Interviewer: How does a nanobody grip a surface that mixes aromatic rings, charged side chains and exposed loop backbone? The target is a plasmid stabilization protein from Acidobacteriota.

Target: MRIRFLSLANREVDDAVQWYEAREEGLSREFLDELDRVVRLVRRYPFAGMQIEPDVRRFLFTRFPYSLIYGIDEETIVVIAVASQHREPTYWSDRI

Starting nanobody: EVQLVESGGGLVQAGGSLRLSCVASGINVRDYPLAWYRQPPGNERDWVATIMRRVTDYADSVKGRFTVSRDNAKNTLYLQMNSLEPEDTATYYCWDYAHEIWGQGTLVTVSS

This is the structural model for those sequences.
């Protein structure tokens, strides 16, 4: 399936990359590798994420305390958020 | 099966210190992001601290007073709590982000 990130989700990726790069060399690359693996899995298996709202699914990262929040719009996966899990669980709800 | 078991809670006077332990089974604490949360009486669970590899992050209310750490050989996560305040009174829980597993909790009561 096609994939599209909302601009706020892209900003969350950029923010996470900067945060991890400041803490440990190479850690931001590991974060991006995990994001890429999660995105590829969701593109192949769009319903693999847990349904958390009508038309919104969540897929957990394994090695980082983050989740991919996404919806499915026809043939496109829309990434709504790349969410740190200690934020309020529905902070992204006004993006849809 | 992943299990987390907290211990070390108790009654302590304000200004005191306490160390909580969270023993994990079914995972290696080294490999997964883990957290401490706390639930004050009559309130929702609040995030306290997260540890991932060598990276830690803390809620503003506990920065400088609490330290999260782990002992990989004992497969145990710790929360060192210093300069305790009555507002720190809560049941403290371990959380495994990857498996979405809570421990049973350990009660900390801070008296004035």
């Amino acid at each position: 399936m096609r994939i599209r990130f909302l601009s706020l989700a892209n900003r969350e990726v950029d923010d996470a990359v900067q945060w991890y790069e400041a803490r440990e060399e190479g850690l931001s690359r590991e974060f991006l590798d995990e994001l890429d693996r999660v995105v590829r899995l969701v593109r192949r298996y769009p319903f693999a994420g847990m349904q958390i709202e009508p038309d919104v699914r969540r897929f957990l990262f394994t090695r980082f305390p983050y989740s991919l929040i996404y919806g499915i719009d026809e043939e496109t996966i829309v990434v709504i958020a790349v969410a740190s899990q200690h934020r309020e669980p529905t902070y992204w709800s006004d993006r849809i | 099966e992943v299990q987390l078991v907290e211990s070390g809670g108790g009654l302590v006077q304000a200004g005191g210190s306490l160390r909580l332990s969270c023993v994990a089974s079914g995972i290696n604490v080294r490999d997964y992001p883990l957290a401490w949360y706390r639930q004050p009486p009559g309130n929702e669970r609040d995030w306290v601290a997260t540890i991932m590899r060598r990276v830690t992050d803390y809620a503003d209310s506990v920065k400088g007073r609490f330290t999260v750490s782990r002992d990989n050989a004992k497969n145990t996560l710790y929360l060192q709590m210093n300069s305790l305040e009555p507002e720190d009174t809560a049941t403290y829980y371990c959380w495994d982000y990857a498996h979405e597993i809570w421990g049973q909790g350990t009660l900390v009561t801070v008296s004035s």

Designer: It has to cover the greasy parts without leaving polar groups buried and unpaired. Every structure and outcome here is computed, not measured. Numbering runs sequentially along each chain, not by an antibody scheme, and each swap alters the binder's running best.

Interviewer: What does Asn28→Ile do in CDR1?

Designer: Asn28 has no steady contact with the target. The modelled interface improves, and this becomes the running best. Ile28 makes no steady contact either, and binder Thr50 loosens against target Pro65, so the contacts don't explain the gain.

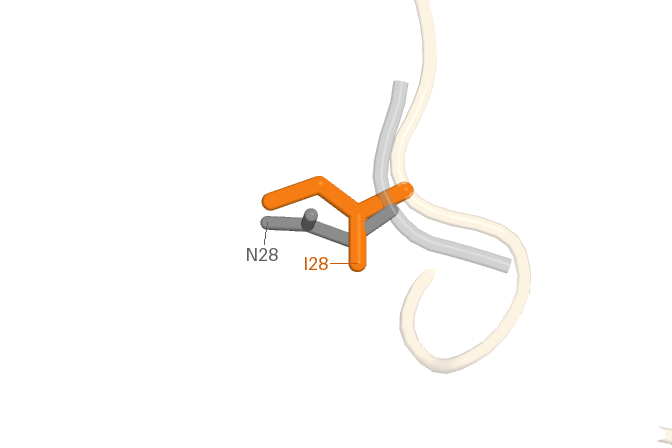
Asn28→Ile, with no target residue near enough to draw; close-ups show old side chains gray, new ones orange and target residues blue. Dashes in these pictures mark polar contacts in a single prediction; the text goes by what most predictions agree on, which may be fewer bonds.

Interviewer: And Tyr32→Phe with Tyr97→Asn?

Designer: Tyr32 rests on target Thr62, and Tyr97, in CDR3, on target Pro65 and Gln85. The pair underperforms in silico and is dropped. No reliable pose emerges, and either the lost hydroxyl at 32 or the shorter side chain at 97 could be responsible.

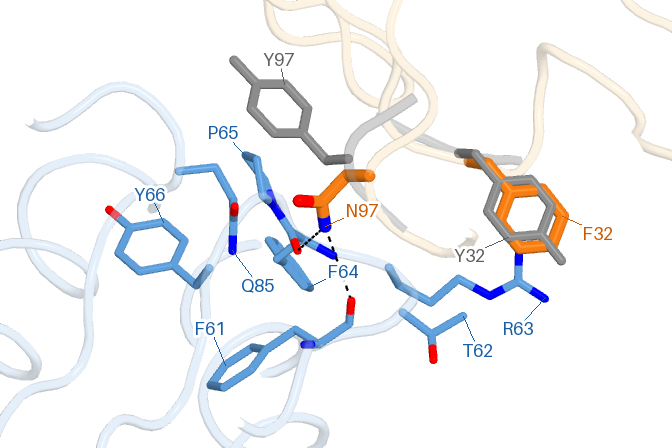
Tyr32→Phe and Tyr97→Asn beside target Thr62, Pro65 and Gln85.

Interviewer: What about Tyr32→Ala with Pro33→Tyr?

Designer: Next to Tyr32's contact with target Thr62, Pro33 nestles against the target's Arg63, Phe64 and Pro65. The modelled interface deteriorates sharply, so neither stays. The placement becomes uncertain; moving the bulky ring along one position may crowd that loop.

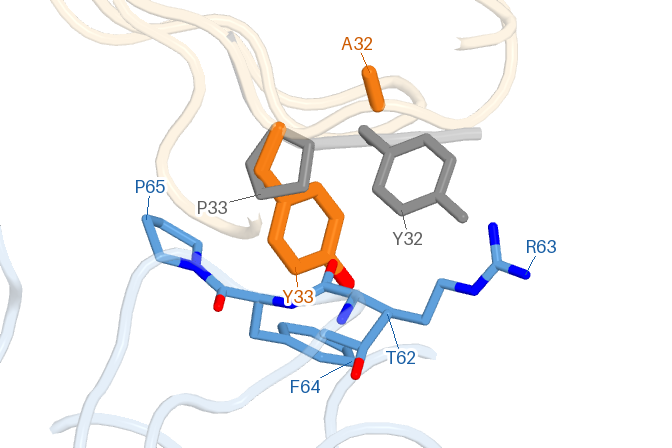
Tyr32→Ala and Pro33→Tyr, overlaid on the earlier pose, with target residues Thr62 to Pro65.

Interviewer: How does Arg53→His fare in CDR2?

Designer: Arg53 forms salt bridges with target Glu24 and Glu30. The variant is expected to be a much weaker binder, and arginine stays. There is no dependable pose. Histidine, shorter and mostly neutral, probably cannot bridge both carboxylates.

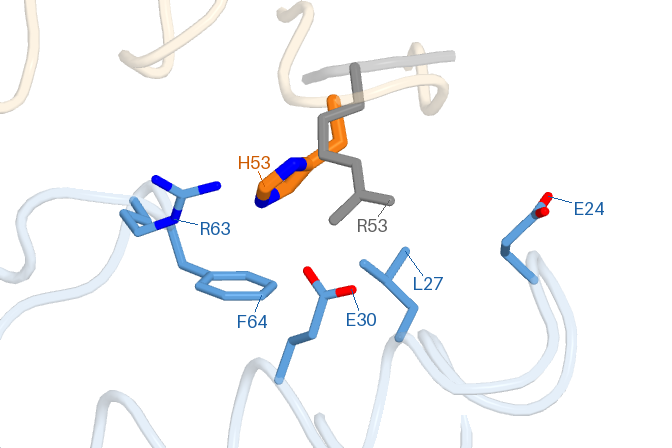
Arg53→His near target Glu24, Leu27 and Glu30.

Interviewer: Take Pro33→Leu with Tyr97→Arg.

Designer: Both old residues touch target Pro65, with Pro33 also meeting the target's Arg63 and Phe64, and Tyr97 its Gln85. This design underperforms badly in silico and is discarded. It finds no settled position. Leucine may be too large, or arginine's charge costly to bury.

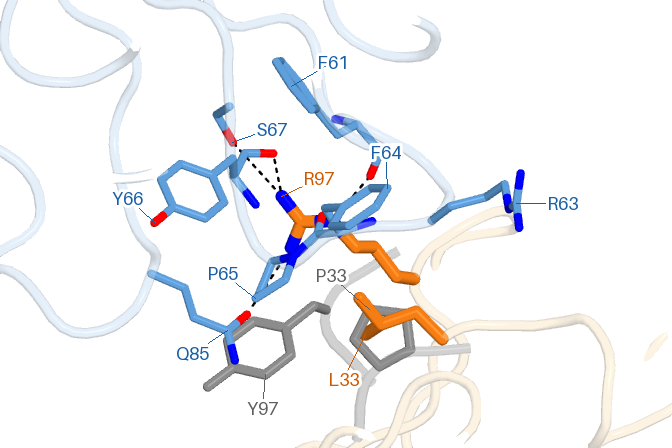
Pro33→Leu and Tyr97→Arg with target Arg63, Phe64, Pro65 and Gln85.

Interviewer: What happens with Asp31→Trp, Arg54→His and Asp57→Trp?

Designer: Asp31 makes a backbone hydrogen bond to target Arg63, Arg54 pairs with target Glu24, and Asp57 lies against target Trp19. The modelled interface deteriorates severely, and all are rejected. With no trustworthy pose, I can only suspect the added bulk or the removed charges.

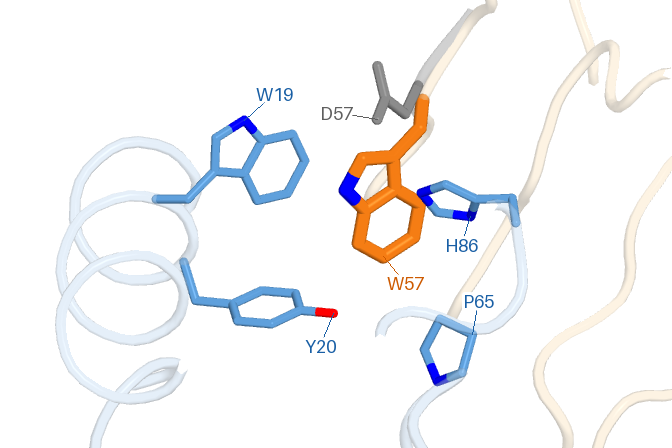
Asp57→Trp near target Trp19, Tyr20, Pro65 and His86.

Interviewer: And Pro33→Val, Thr50→Asn and Tyr97→Gln?

Designer: Pro33 sits on the target's Arg63–Pro65 stretch, Thr50 grazes that proline, and Tyr97 leans on it and on target Gln85. The modelled interface improves greatly, giving a new running best.

Val33 keeps proline's contacts. Asn50 presses on target Pro65 and hydrogen-bonds to Gln85. Gln97 bonds to that same glutamine and to the target backbone at Phe61 and Phe64. Binder Trp47 and Asp57 gain hydrogen bonds to target Gln85 and His86 respectively, while binder Asp31, Tyr32 and Ala98 lose contacts. Amides both donate and accept hydrogen bonds, so this network plausibly explains the gain, though no swap is isolated.

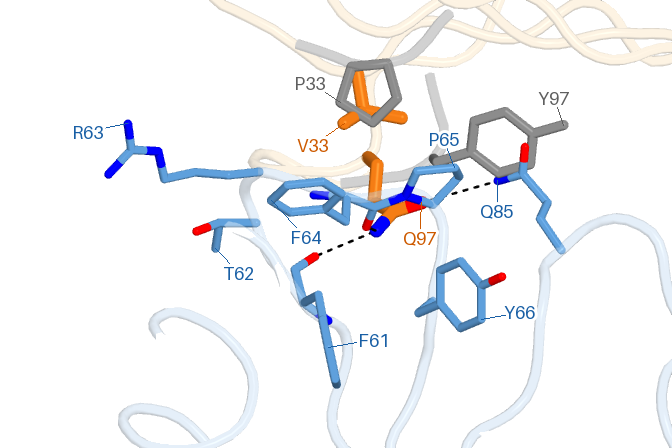
Pro33→Val and Tyr97→Gln with target Phe61 to Tyr66 and Gln85.

Interviewer: What does Asn50→Thr with Met52→Phe bring?

Designer: Asn50 engages target Pro65 and Gln85, while Met52 lies on the target's hydrophobic Tyr20, Leu27 and Phe64. The result is expected to be a far weaker binder and is set aside. Its pose is unresolved. Threonine may forfeit the hydrogen bond, or a rigid ring may not fit where methionine can bend.

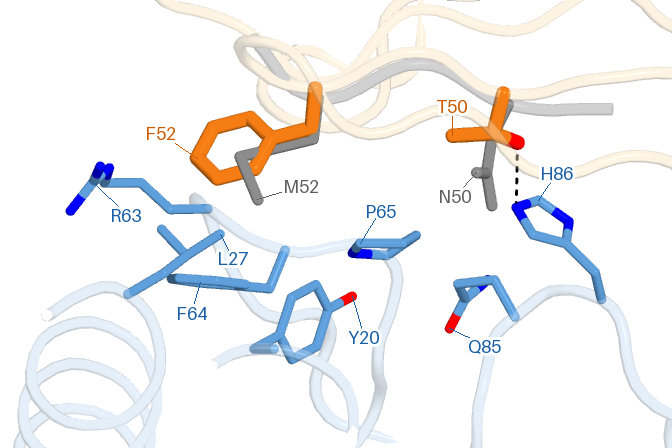
Asn50→Thr and Met52→Phe near target Tyr20, Leu27, Phe64, Pro65 and Gln85.

Interviewer: How about Val33→Pro, Asn50→Thr and Asp57→Glu?

Designer: Val33 covers target Arg63–Pro65, Asn50 bonds to target Gln85, and Asp57 touches target Trp19 and bonds to His86. In silico, the trio underperforms by a wide margin, leaving the running best unchanged. No convincing pose remains. Losing Asn50 is common to this round and the previous one, which is suggestive, but glutamate's extra length could also disturb the histidine bond.

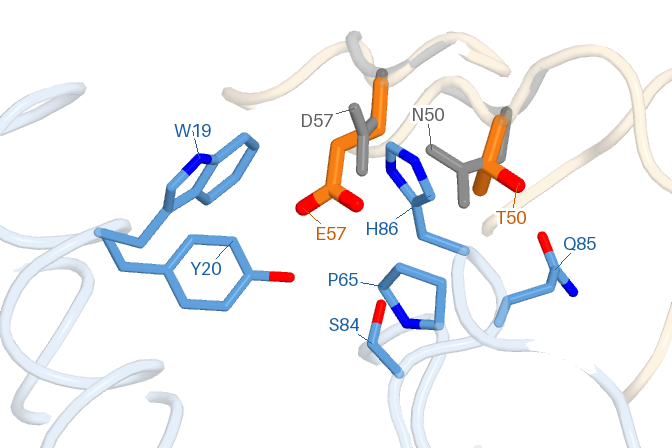
Asn50→Thr and Asp57→Glu, overlaid on the earlier pose, near target Trp19, Gln85 and His86.

Interviewer: What comes of Met52→Leu with Arg54→Lys?

Designer: Met52 spans target Tyr20, Leu27 and Phe64; Arg54 by now has no steady partner. This design is expected to be a stronger binder, and both swaps carry forward. Leu52 keeps only target Phe64, and Lys54 just brushes target Glu24. Binder Val55 trades target Trp19 for Tyr20, while Gln97 adds contact with target Leu60 and a bond to the Tyr66 backbone. The binder may be seating better, though neither swap can claim that alone.

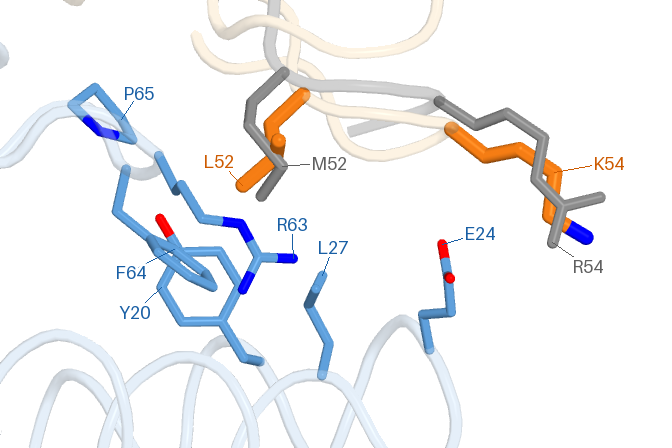
Met52→Leu and Arg54→Lys with target Tyr20, Glu24, Leu27 and Phe64.

Interviewer: And Ala35→Lys?

Designer: Binder Ala35 only skims target Gln85. The modelled interface deteriorates drastically, so alanine remains. The prediction gives no firm pose. A long, charged side chain probably intrudes on the hydrogen bonds around that glutamine.

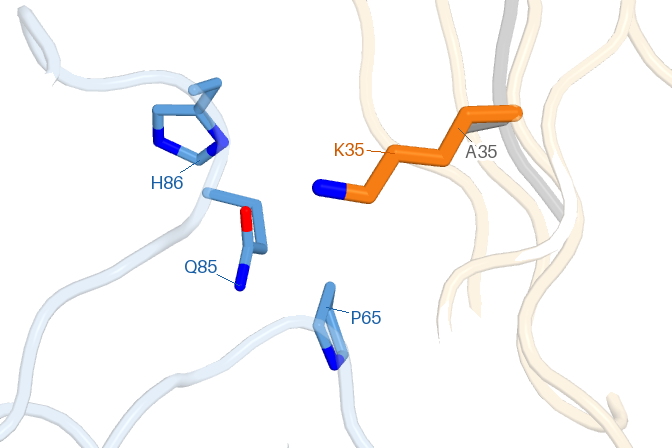
Ala35→Lys beside target Pro65, Gln85 and His86.

Interviewer: What about Arg53→Pro?

Designer: Arg53 lies along target Glu24 and pairs with both it and Glu30. Proline underperforms heavily in silico and is not kept. The pose is again uncertain. Like histidine, it lacks arginine's reach and dependable charge, and it may also distort CDR2.

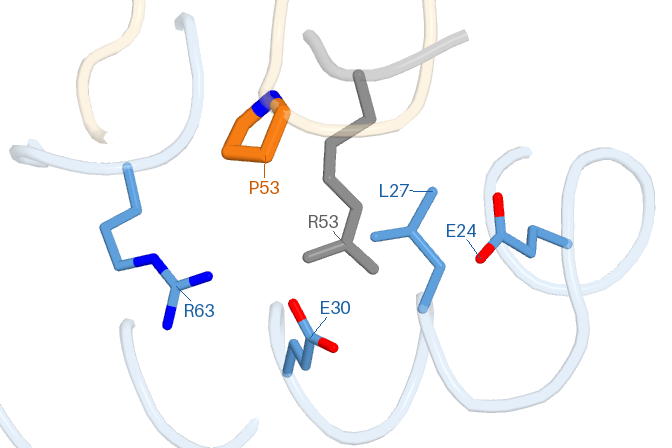
Arg53→Pro near target Glu24, Leu27 and Glu30.

Interviewer: How does Val33→Pro do by itself?

Designer: Val33 contacts target Arg63, Phe64 and Pro65. The variant outperforms the running best in silico and replaces it. Proline keeps all those contacts, and binder Tyr32 now settles against target Arg63, perhaps because CDR1 is stiffer. This suggests that valine was not the source of the earlier large gain, nor proline the problem alongside Thr50 and Glu57.

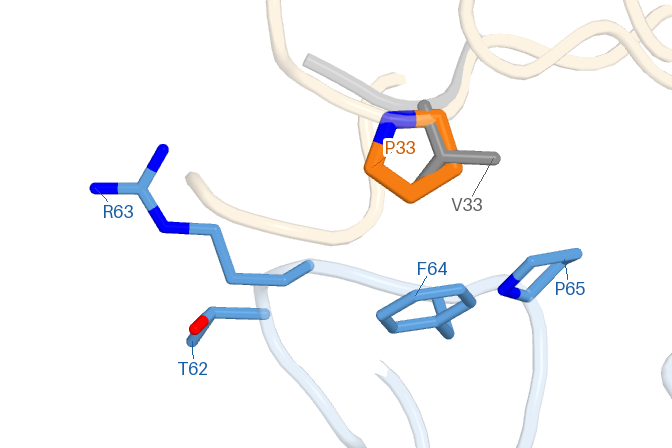
Val33→Pro against target Thr62, Arg63, Phe64 and Pro65.

Interviewer: What does Ala98→Phe do in CDR3?

Designer: Ala98 is back against target Thr62 at this stage. With phenylalanine, the design is expected to be a much weaker binder, so alanine stays. No clear pose forms; a space that suits a methyl group probably cannot hold a ring.

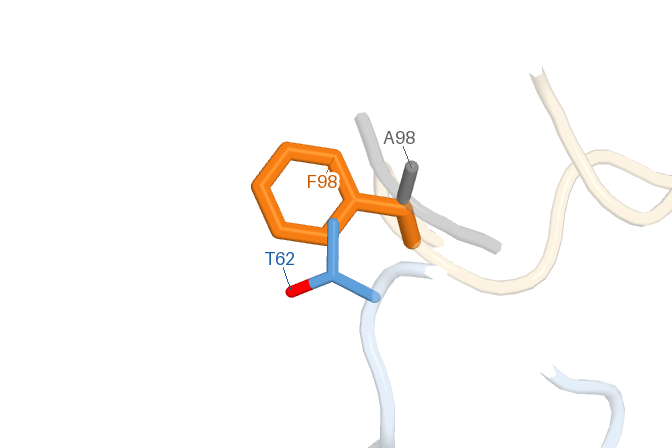
Ala98→Phe next to target Thr62.

Interviewer: And Pro33→Ser, Arg53→Phe and Glu100→Leu?

Designer: Pro33 fits against target Arg63–Pro65, Arg53 pairs with target Glu24 and Glu30, and Glu100 touches target Leu60. The modelled interface deteriorates steeply, and none is retained. The binder cannot be placed reliably. Given the single swaps at 53, losing arginine could suffice, so this says little about the other positions.

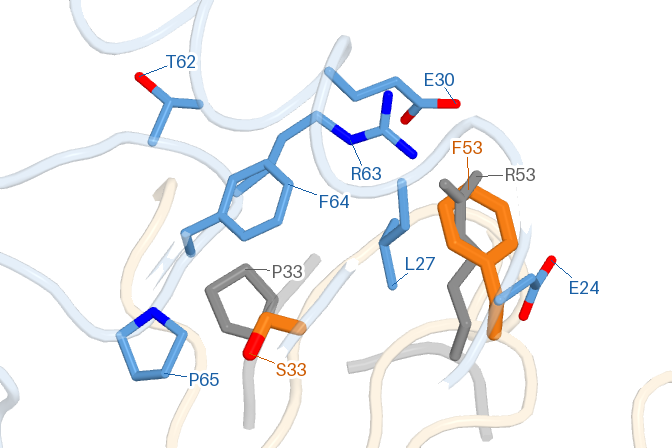
Pro33→Ser and Arg53→Phe with target Glu24, Glu30 and Arg63 to Pro65.

Interviewer: What happens with Gln97→Gly?

Designer: Gln97 touches target Leu60 and hydrogen-bonds to the target's Gln85 and its backbone at Phe61, Phe64 and Tyr66. Glycine underperforms severely in silico and is rejected. It makes only glancing contact with target Leu60 and Gln85. Binder Trp47 also loses target Gln85, and Tyr32 loses target Arg63. New contacts from binder Val55 to target Leu27, and Glu100 to target Arg58, do not compensate. The glutamine side chain appears to anchor the polar network.

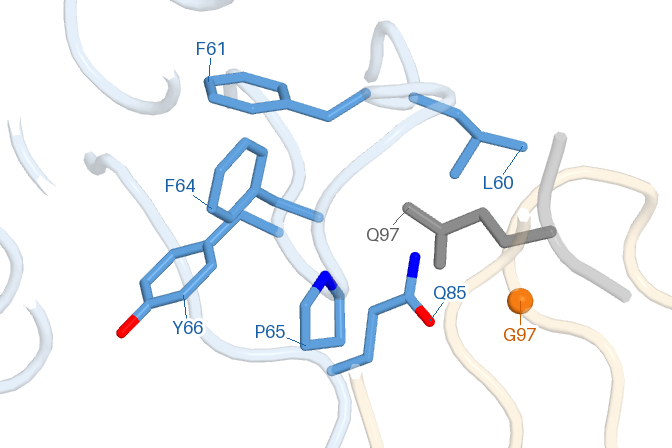
Gln97→Gly with target Leu60, Phe61, Phe64, Tyr66 and Gln85.

Interviewer: Which design comes out best overall?

Designer: The one carrying Asn28→Ile, Thr50→Asn, Met52→Leu, Arg54→Lys and Tyr97→Gln, with Pro33 restored. Its predicted interface is confident, and it is expected to be a far stronger binder than the start.

Final nanobody: EVQLVESGGGLVQAGGSLRLSCVASGIIVRDYPLAWYRQPPGNERDWVANILRKVTDYADSVKGRFTVSRDNAKNTLYLQMNSLEPEDTATYYCWDQAHEIWGQGTLVTVSS

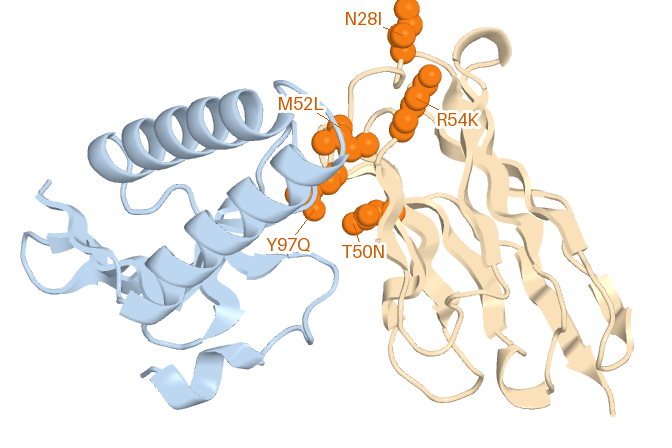
The final complex, target pale blue and binder pale orange, with side chains that differ from the start as orange spheres.

Interviewer: So what does this target want from a binder?

Designer: The predictions favor glutamine at binder position 97, reaching the target's loop backbone and Gln85, and arginine at 53, pairing with target Glu24 and Glu30. Binder Asn50, Trp47 and Asp57 extend the hydrogen bonding around target Gln85 and His86, though none is tested alone.

Around those, they favor compact nonpolar side chains: Pro33 on target Arg63–Pro65, Leu52 on target Phe64, and Val55 on target Tyr20 and Arg23. They argue against removing Arg53 or the Gln97 side chain, and against putting bulk at binder positions 35 and 98, where alanine appears to suit the space.